# Side-chain changes in a minibinder against cytidine deaminase

The target was an alphaproteobacterial cytidine deaminase, an enzyme that converts cytidine to uridine. The site comprised a strand near the C-terminal end of the sequence, neighbouring loops and a little helix.

Target sequence: MDEAVIGKLTQHALAARNNAYAPYSHFQVGAALITDDGQVFSGCNVENAAYPEGVCAEAGAISAMVSAGGSRVIETITIAGKGLIPCLPCGGCRQKIREFATERTCVLVVDENGEQLFKDSLHSILPFSFGPENLETSNQKEQAE

Starting 72-residue minibinder: GPHVVVEGEPDASSYRVTPTLKKLDDQGNYLALVKIENPDGNSMIFRYKVKEGEPWEATIVWRGHSWRARLQ

The predicted pose of the binder on its target:
């Protein structure tokens, strides 16, 4: 993957992180993704007083991607957090990324200074996942009958 | 001086493990970094605050493999 693209995603993820609404946890997260056709979208976490209603940074970036109406295939997503432990996406956010991922989709995690702490595929961090292909076989069989 | 020792299971022999120790102050406080890379270019960096002369050990788990890191 091109270093210039990694740098751009890092910059966008950090910028989004600065705008995060995290008054309860004080833990700001930003995300930036690039589609297979080269478009960049970003988002940040938005907490809610009703904790289950919070929205992760990754979901925000995905929403922006889908709303733009172009490619929905995620090539790389970068998450920016804070602290010694890499801020990997939670399980729910991994599933949200999976919906638009390929076997080659890359997850990068950077710290608050933009230093890379993690690089692996989405497939590696969400193995044996449920995906759109699980529903296509059932629909095809029903239609053929 | 102090250094980090990392031991992995035999099934992880293809992974490259690069321990680094950064001095934080003159009072024996350090940042221990353990970078682990697989042959495909995937990587993870684990970071720990450690102090010289104090026992420290961490277990690292990634991609179905495990490593043990300690200060020596």
């Amino acid at each position: 993957m091109d270093e210039a693209v990694i740098g751009k995603l890092t910059q966008h993820a950090l910028a989004a992180r600065n705008n995060a609404y995290a008054p309860y946890s004080h833990f700001q997260v930003g995300a930036a993704l690039i589609t297979d056709d080269g478009q960049v979208f970003s988002g940040c976490n938005v907490e809610n007083a009703a904790y289950p209603e919070g929205v992760c940074a990754e979901a925000g970036a995905i929403s922006a991607m889908v709303s733009a109406g172009g490619s929905r295939v995620i090539e790389t997503i970068t998450i920016a957090g804070k602290g010694l432990i890499p801020c990997l996406p939670c399980g729910g956010c991994r599933q949200k990324i999976r919906e638009f991922a390929t076997e080659r989709t890359c997850v990068l995690v950077v710290d608050e200074n933009g230093e890379q702490l993690f690089k692996d595929s989405l497939h590696s961090i969400l193995p044996f996942s449920f995906g759109p292909e699980n529903l296509e076989t059932s629909n095809q069989k029903e239609q053929a009958e | 001086g102090p250094h980090v020792v990392v031991e992995g299971e035999p099934d992880a022999s293809s992974y490259r493990v690069t321990p680094t120790l950064k001095k934080l102050d003159d009072q024996g406080n350090y940042l221990a970094l353990v970078k682990i890379e697989n042959p495909d270019g995937n990587s993870m960096i684990f970071r720990y605050k450690v102090k010289e002369g104090e026992p420290w050990e961490a277990t690292i788990v990634w991609r179905g493999h495990s490593w043990r890191a300690r200060l020596q």

The binder's fourth strand lay alongside the target strand, with backbone hydrogen bonds from binder Ser43 to target Lys119 and from binder Ile45 to target Leu117. Target Leu84 and Asp111 sat at one end of this pairing, and Asp120 at the other.

All structures and binding outcomes here were computed, not measured. Each mutant was made from, and compared with, the best design so far, called the incumbent.

## M44R + I45L + R47P

Binder Met44 rested against target Pro86 and Phe118, and Ile45 against Leu117. Binder Arg47 touched Leu84 and Leu117, hydrogen-bonded to the Gly83 backbone and formed a salt bridge with Asp111.

Predicted binding was reduced, and the starting design stayed. The mutant could not be placed reliably on the target. Proline may have distorted the strand as well as removing the charge, but the three changes could not be separated.

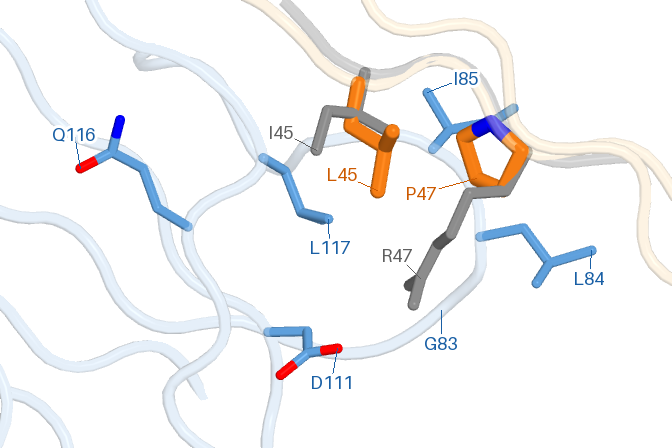
R47P and I45L laid onto the earlier pose, with old side chains gray, new ones orange and target residues, including Leu84, Asp111 and Leu117, blue. Only one of the repeated predictions is pictured each time, with dashes for its possible hydrogen bonds; some don't hold up in repeat predictions, and the text doesn't count them.

## N42Y + M44L + R63D

Binder Asn42 touched target Asp120, Met44 lay against Pro86 and Phe118, and Arg63 paired with Asp120 while hydrogen-bonding to Ser124.

The calculation disfavored this combination, which was dropped. No dependable pose emerged. An aspartate facing Asp120 could have been repelled, although this mutant did not isolate that effect.

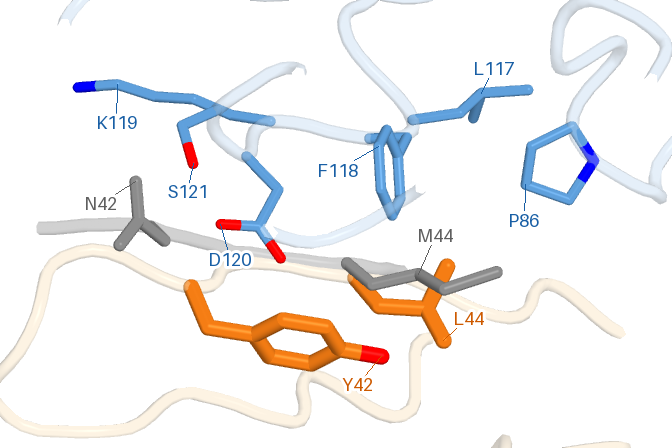
N42Y and M44L, with target Pro86, Phe118 and Asp120.

## K49Y

Binder Lys49, further along the fourth strand, leaned on target Leu84. With tyrosine there, predicted affinity decreased, so lysine stayed. The binding geometry was too uncertain for contacts to explain the loss.

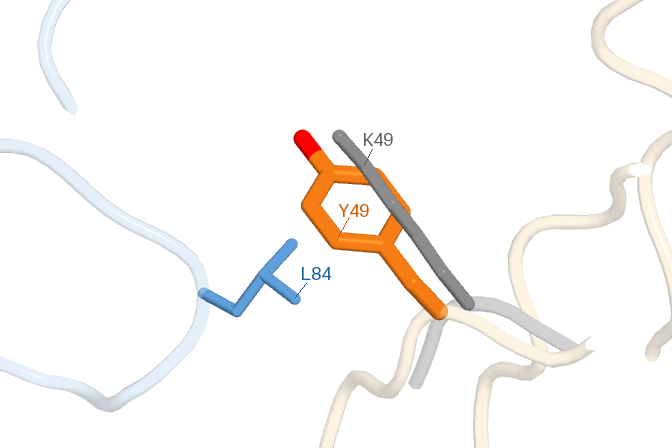
K49Y beside target Leu84.

## M44L

Binder Met44, which contacted target Pro86 and Phe118, was now changed alone. Predicted affinity increased greatly, and this mutant became the incumbent.

Leu44 sat against Phe118, and binder Leu31 gained a contact with target Leu84. The shorter, less flexible hydrophobic side chain may have let the sheet seat better. The earlier loss with N42Y + M44L + R63D therefore probably came from one or both of the other changes.

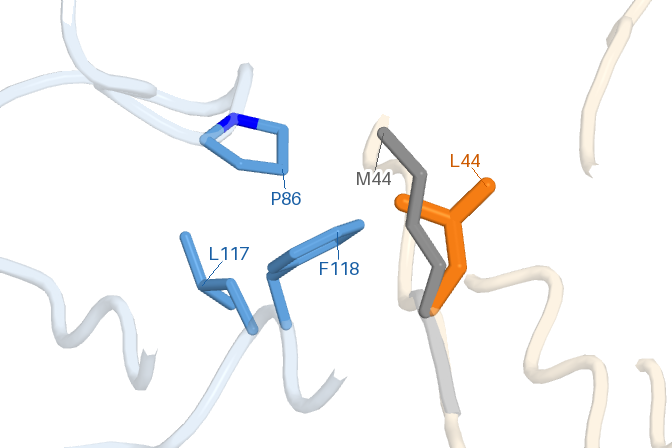
M44L with target Pro86, Leu117 and Phe118.

## L33R

Leu33, on the binder's third strand, had no consistent contact with the target. Arginine improved predicted binding and was carried forward with Leu44.

Arg33 formed a salt bridge with target Glu115. Binder Arg47 also gained a bridge to Glu115 and a main-chain hydrogen bond with Leu84, while binder Phe46 met Ile85. A long cation apparently reached an acidic group that leucine could not use, perhaps settling the binder against the nearby loop.

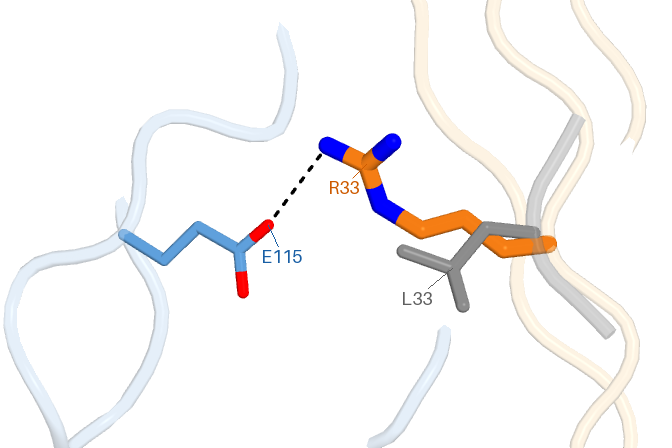
L33R and target Glu115.

## R63P

In the incumbent, the binder's loop residue Arg63 formed a salt bridge with target Asp120. The proline mutant was expected to be a much weaker binder and was set aside.

Pro63 only grazed target Ser124, and an added contact between binder Arg47 and Asp111 did not compensate. The lost charge pair was the likely cost, possibly compounded by strain in the loop.

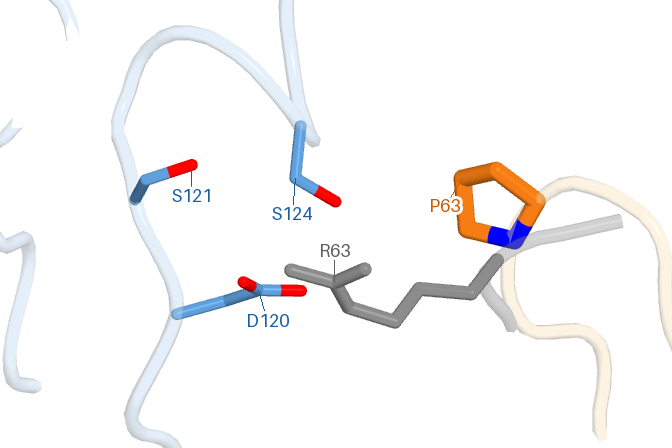
R63P with target Asp120, Ser121 and Ser124.

## S66T

Ser66, on the binder's sixth strand, made no lasting target contact. Predicted binding was essentially unchanged, and the incumbent remained. Thr66 did not engage the target either, as might be expected of a conservative change away from the interface.

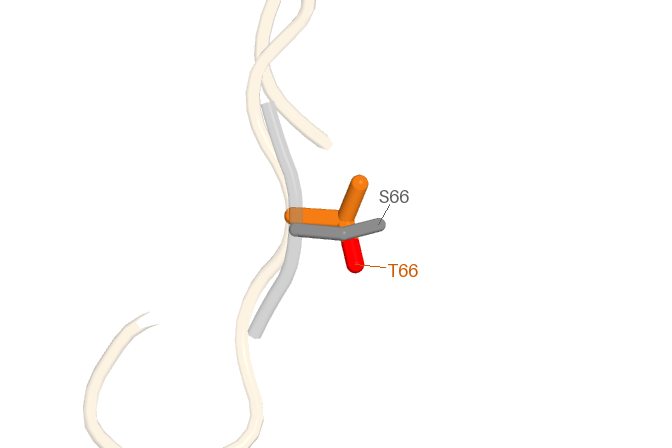
S66T, with no target residue close enough to draw.

## R63Y

This change put an aromatic ring in place of binder Arg63, the salt-bridge partner of target Asp120. The modelled interface deteriorated sharply, and arginine was kept.

Tyr63 hydrogen-bonded to Asp120 and lay against Ser124. Across the site, binder Arg47 gained packing against Asp111 but lost its hydrogen bonds to Leu84, and binder Phe46 left Ile85. A neutral hydrogen bond seemed a poor substitute for the charge pair.

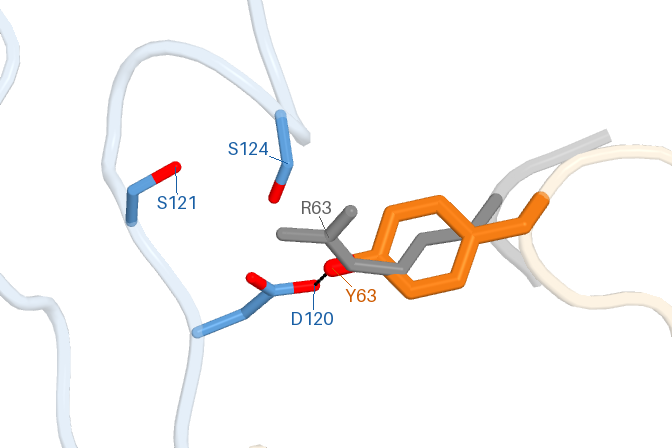
R63Y near target Asp120, Ser121 and Ser124.

## R63L

Binder Arg63, still paired with target Asp120, was next changed to leucine. The calculation strongly disfavored this mutant, leaving the incumbent in place.

Leu63 scarcely reached Asp120. Binder Phe46 lost Ile85 and Pro86, and Arg47 lost its main-chain bond with Leu84 while gaining contact with Asp111. Proline, tyrosine and leucine differ widely in shape, so the missing positive charge was the simplest shared explanation.

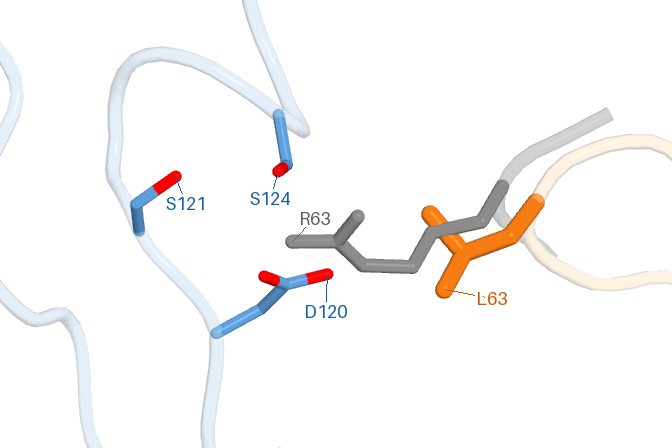
R63L alongside target Asp120, Ser121 and Ser124.

## F46L

Binder Phe46 covered Ile85 and Pro86 in the target loop. With leucine, predicted affinity stayed about the same, and the change was not adopted.

Leu46 retained only the Pro86 contact, and the main-chain bond between binder Arg47 and target Leu84 disappeared. This position apparently did not require an aromatic ring.

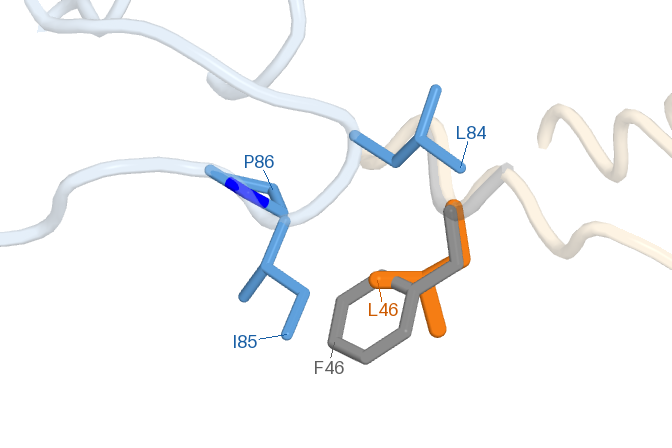
F46L with target Leu84, Ile85 and Pro86.

## R47H

Binder Arg47 bridged target Asp111 and Glu115, hydrogen-bonded to the backbone of Gly83 and Leu84, and lay along Leu84 and Leu117. Histidine greatly reduced predicted binding and was discarded.

His47 kept only the packing and main-chain bond with Leu84, while binder Trp62 picked up target Phe118. Being shorter and mostly neutral, histidine probably could not span the leucines and satisfy the carboxylates as well.

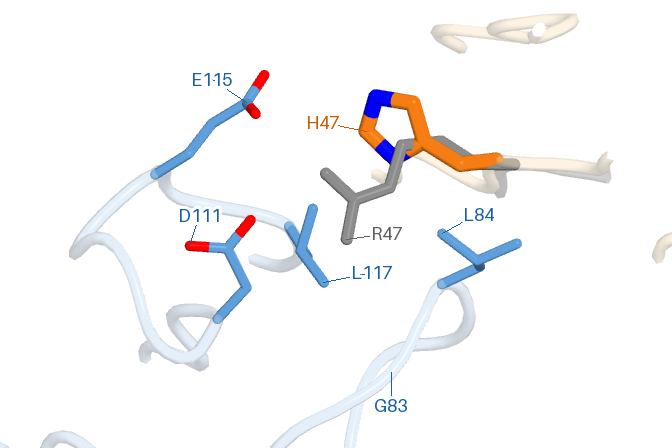
R47H among target Gly83, Leu84, Asp111, Glu115 and Leu117.

## W62M

Trp62, on the binder's fifth strand, pressed against target Asp120 and hydrogen-bonded to it. Predicted affinity decreased steeply with methionine, so tryptophan stayed.

Met62 made only marginal contact with Asp120. It lacks both the indole NH donor and the broad ring surface, and either could have mattered.

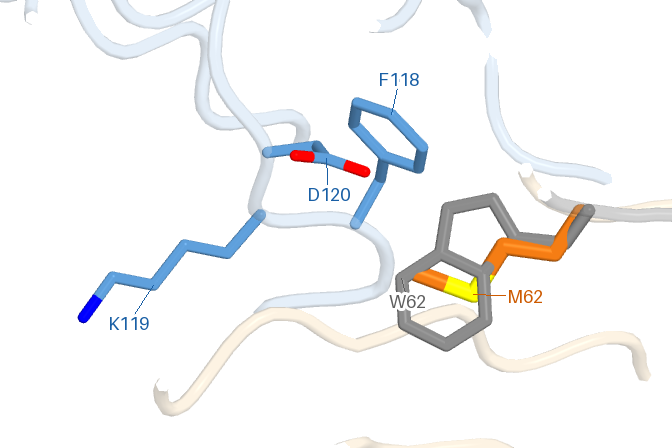
W62M with target Phe118, Lys119 and Asp120.

## G41P

Gly41, at the start of the binder's fourth strand, just brushed target Lys119. Proline was heavily disfavored by the calculation and was not retained.

A backbone hydrogen bond appeared between Pro41 and Lys119, and binder Arg63 bonded to Ser124. However, binder Phe46 lost Ile85, and Arg47 lost its main-chain bond with Leu84. Restricting the backbone at one end of the strand may have shifted the other.

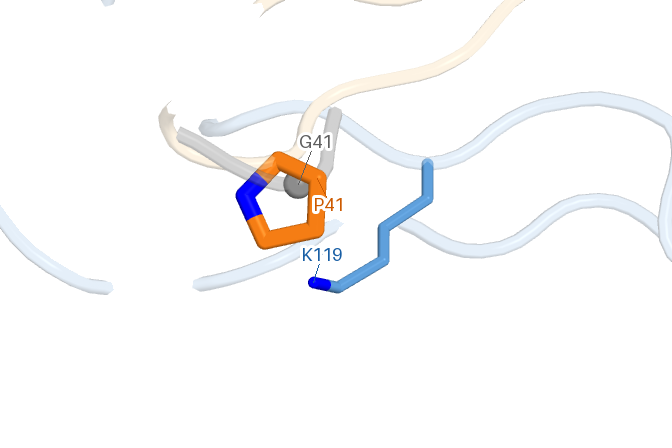
G41P beside target Lys119.

## R33K + S43F + R47F

Binder Arg33 paired with target Glu115, and Ser43 with the Lys119 backbone. Binder Arg47 held its network with Gly83, Leu84, Asp111, Glu115 and Leu117. The mutant was expected to be a weaker binder, and the incumbent stood.

Lys33 had no steady partner, and Phe47 kept only the leucine contacts. Phe43 preserved the backbone bond and spread across target Gln116 through Lys119. That extra surface seemingly did not repay the lost polar interactions, though individual contributions were unresolved.

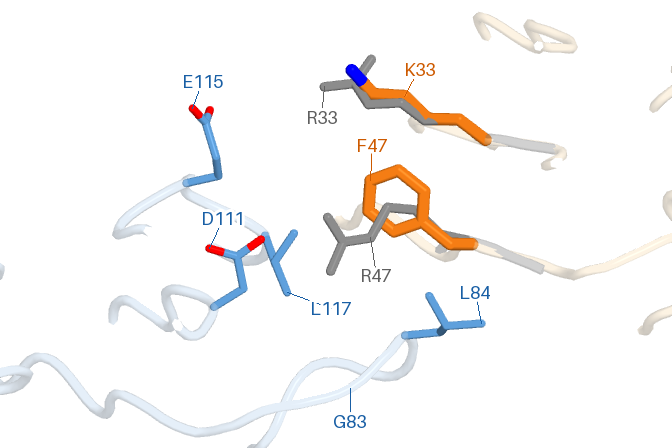
R47F and R33K, with target Leu84, Asp111, Glu115 and Leu117.

## L44V + I45V + F46H

In the incumbent, binder Leu44 touched target Pro86 and Phe118, Ile45 packed and paired with Leu117, and Phe46 covered Ile85 and Pro86. The modelled interface improved, and all three changes were carried forward.

Val44 contacted Phe118, while Val45 and His46 kept their predecessors' partners. No new contact explained the gain. Compact, strand-favoring valines may have suited the pairing, but no single change could be credited.

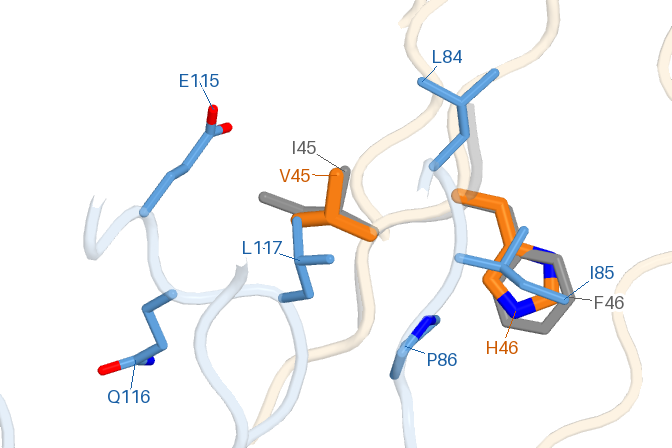
I45V and F46H, with target Ile85, Pro86 and Leu117.

## R33N + R47L + Y48V

Binder Arg33 and Arg47 shared target Glu115, with Arg47 also engaging Asp111, Gly83 and both leucines. Binder Tyr48 only skimmed Leu84. Predicted binding was greatly reduced, and the mutant was rejected.

Asn33 had no persistent contact, Leu47 touched only Leu84, and Val48 remained peripheral. Binder Ser43 gained a hydrogen bond to Gln116, but Asn42 lost its bond to Asp120 and His46 left Ile85 and Pro86. Removing both cations from the acidic patch was a plausible cause, though not an isolated one.

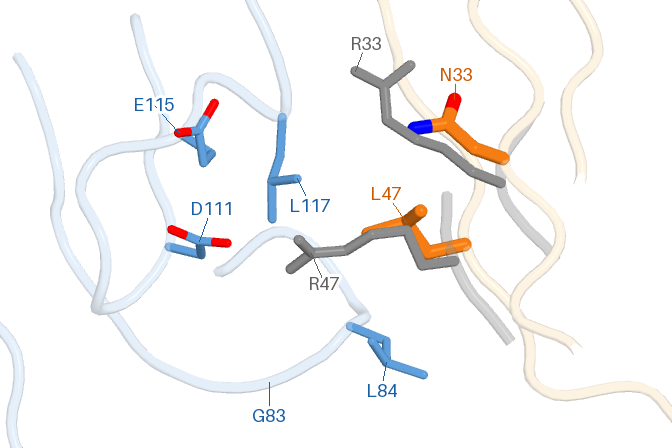
R47L and R33N, with target Leu84, Asp111 and Glu115.

## The final design: L33R + M44V + I45V + F46H

The best design overall was the incumbent left by L44V + I45V + F46H. Its interface was modelled with confidence, and its predicted binding was far better than that of the start.

Final sequence: GPHVVVEGEPDASSYRVTPTLKKLDDQGNYLARVKIENPDGNSVVHRYKVKEGEPWEATIVWRGHSWRARLQ

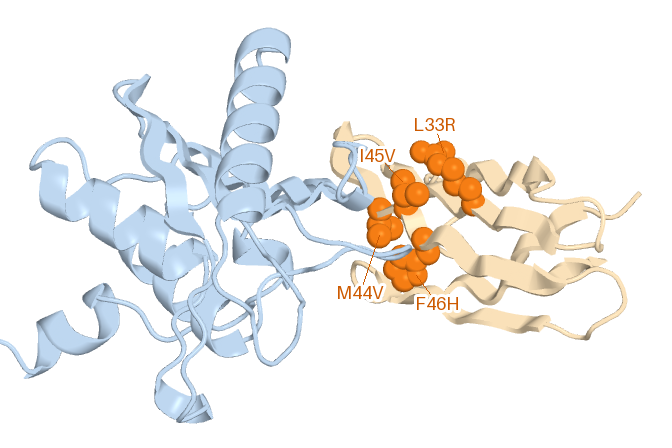
The final complex, with the target pale blue, the binder pale orange and side chains that differ from the start as orange spheres.

## What this target wants from a binder

The predictions favored a binder strand paired through positions 43 and 45 with target Lys119 and Leu117, with positive charge at both ends. At one end, binder Arg47 engaged target Asp111, Glu115 and the loop backbone, supported by Arg33, while Leu31 and Lys49 touched target Leu84. At the other, binder Arg63 supplied a charge partner for target Asp120, and Trp62 and Asn42 supplied hydrogen bonds.

Between those ends, the calculation preferred a compact, branched hydrophobic residue at binder position 44, against target Phe118. It accepted isoleucine or valine at 45 and phenylalanine, leucine or histidine at 46, although the valines and histidine were tested only together.

It disfavored every mutant that replaced binder Arg47 or Arg63, along with methionine at 62, tyrosine at 49 and proline at 41. Extra contacts elsewhere did not rescue predicted binding once the salt bridges at either end were gone.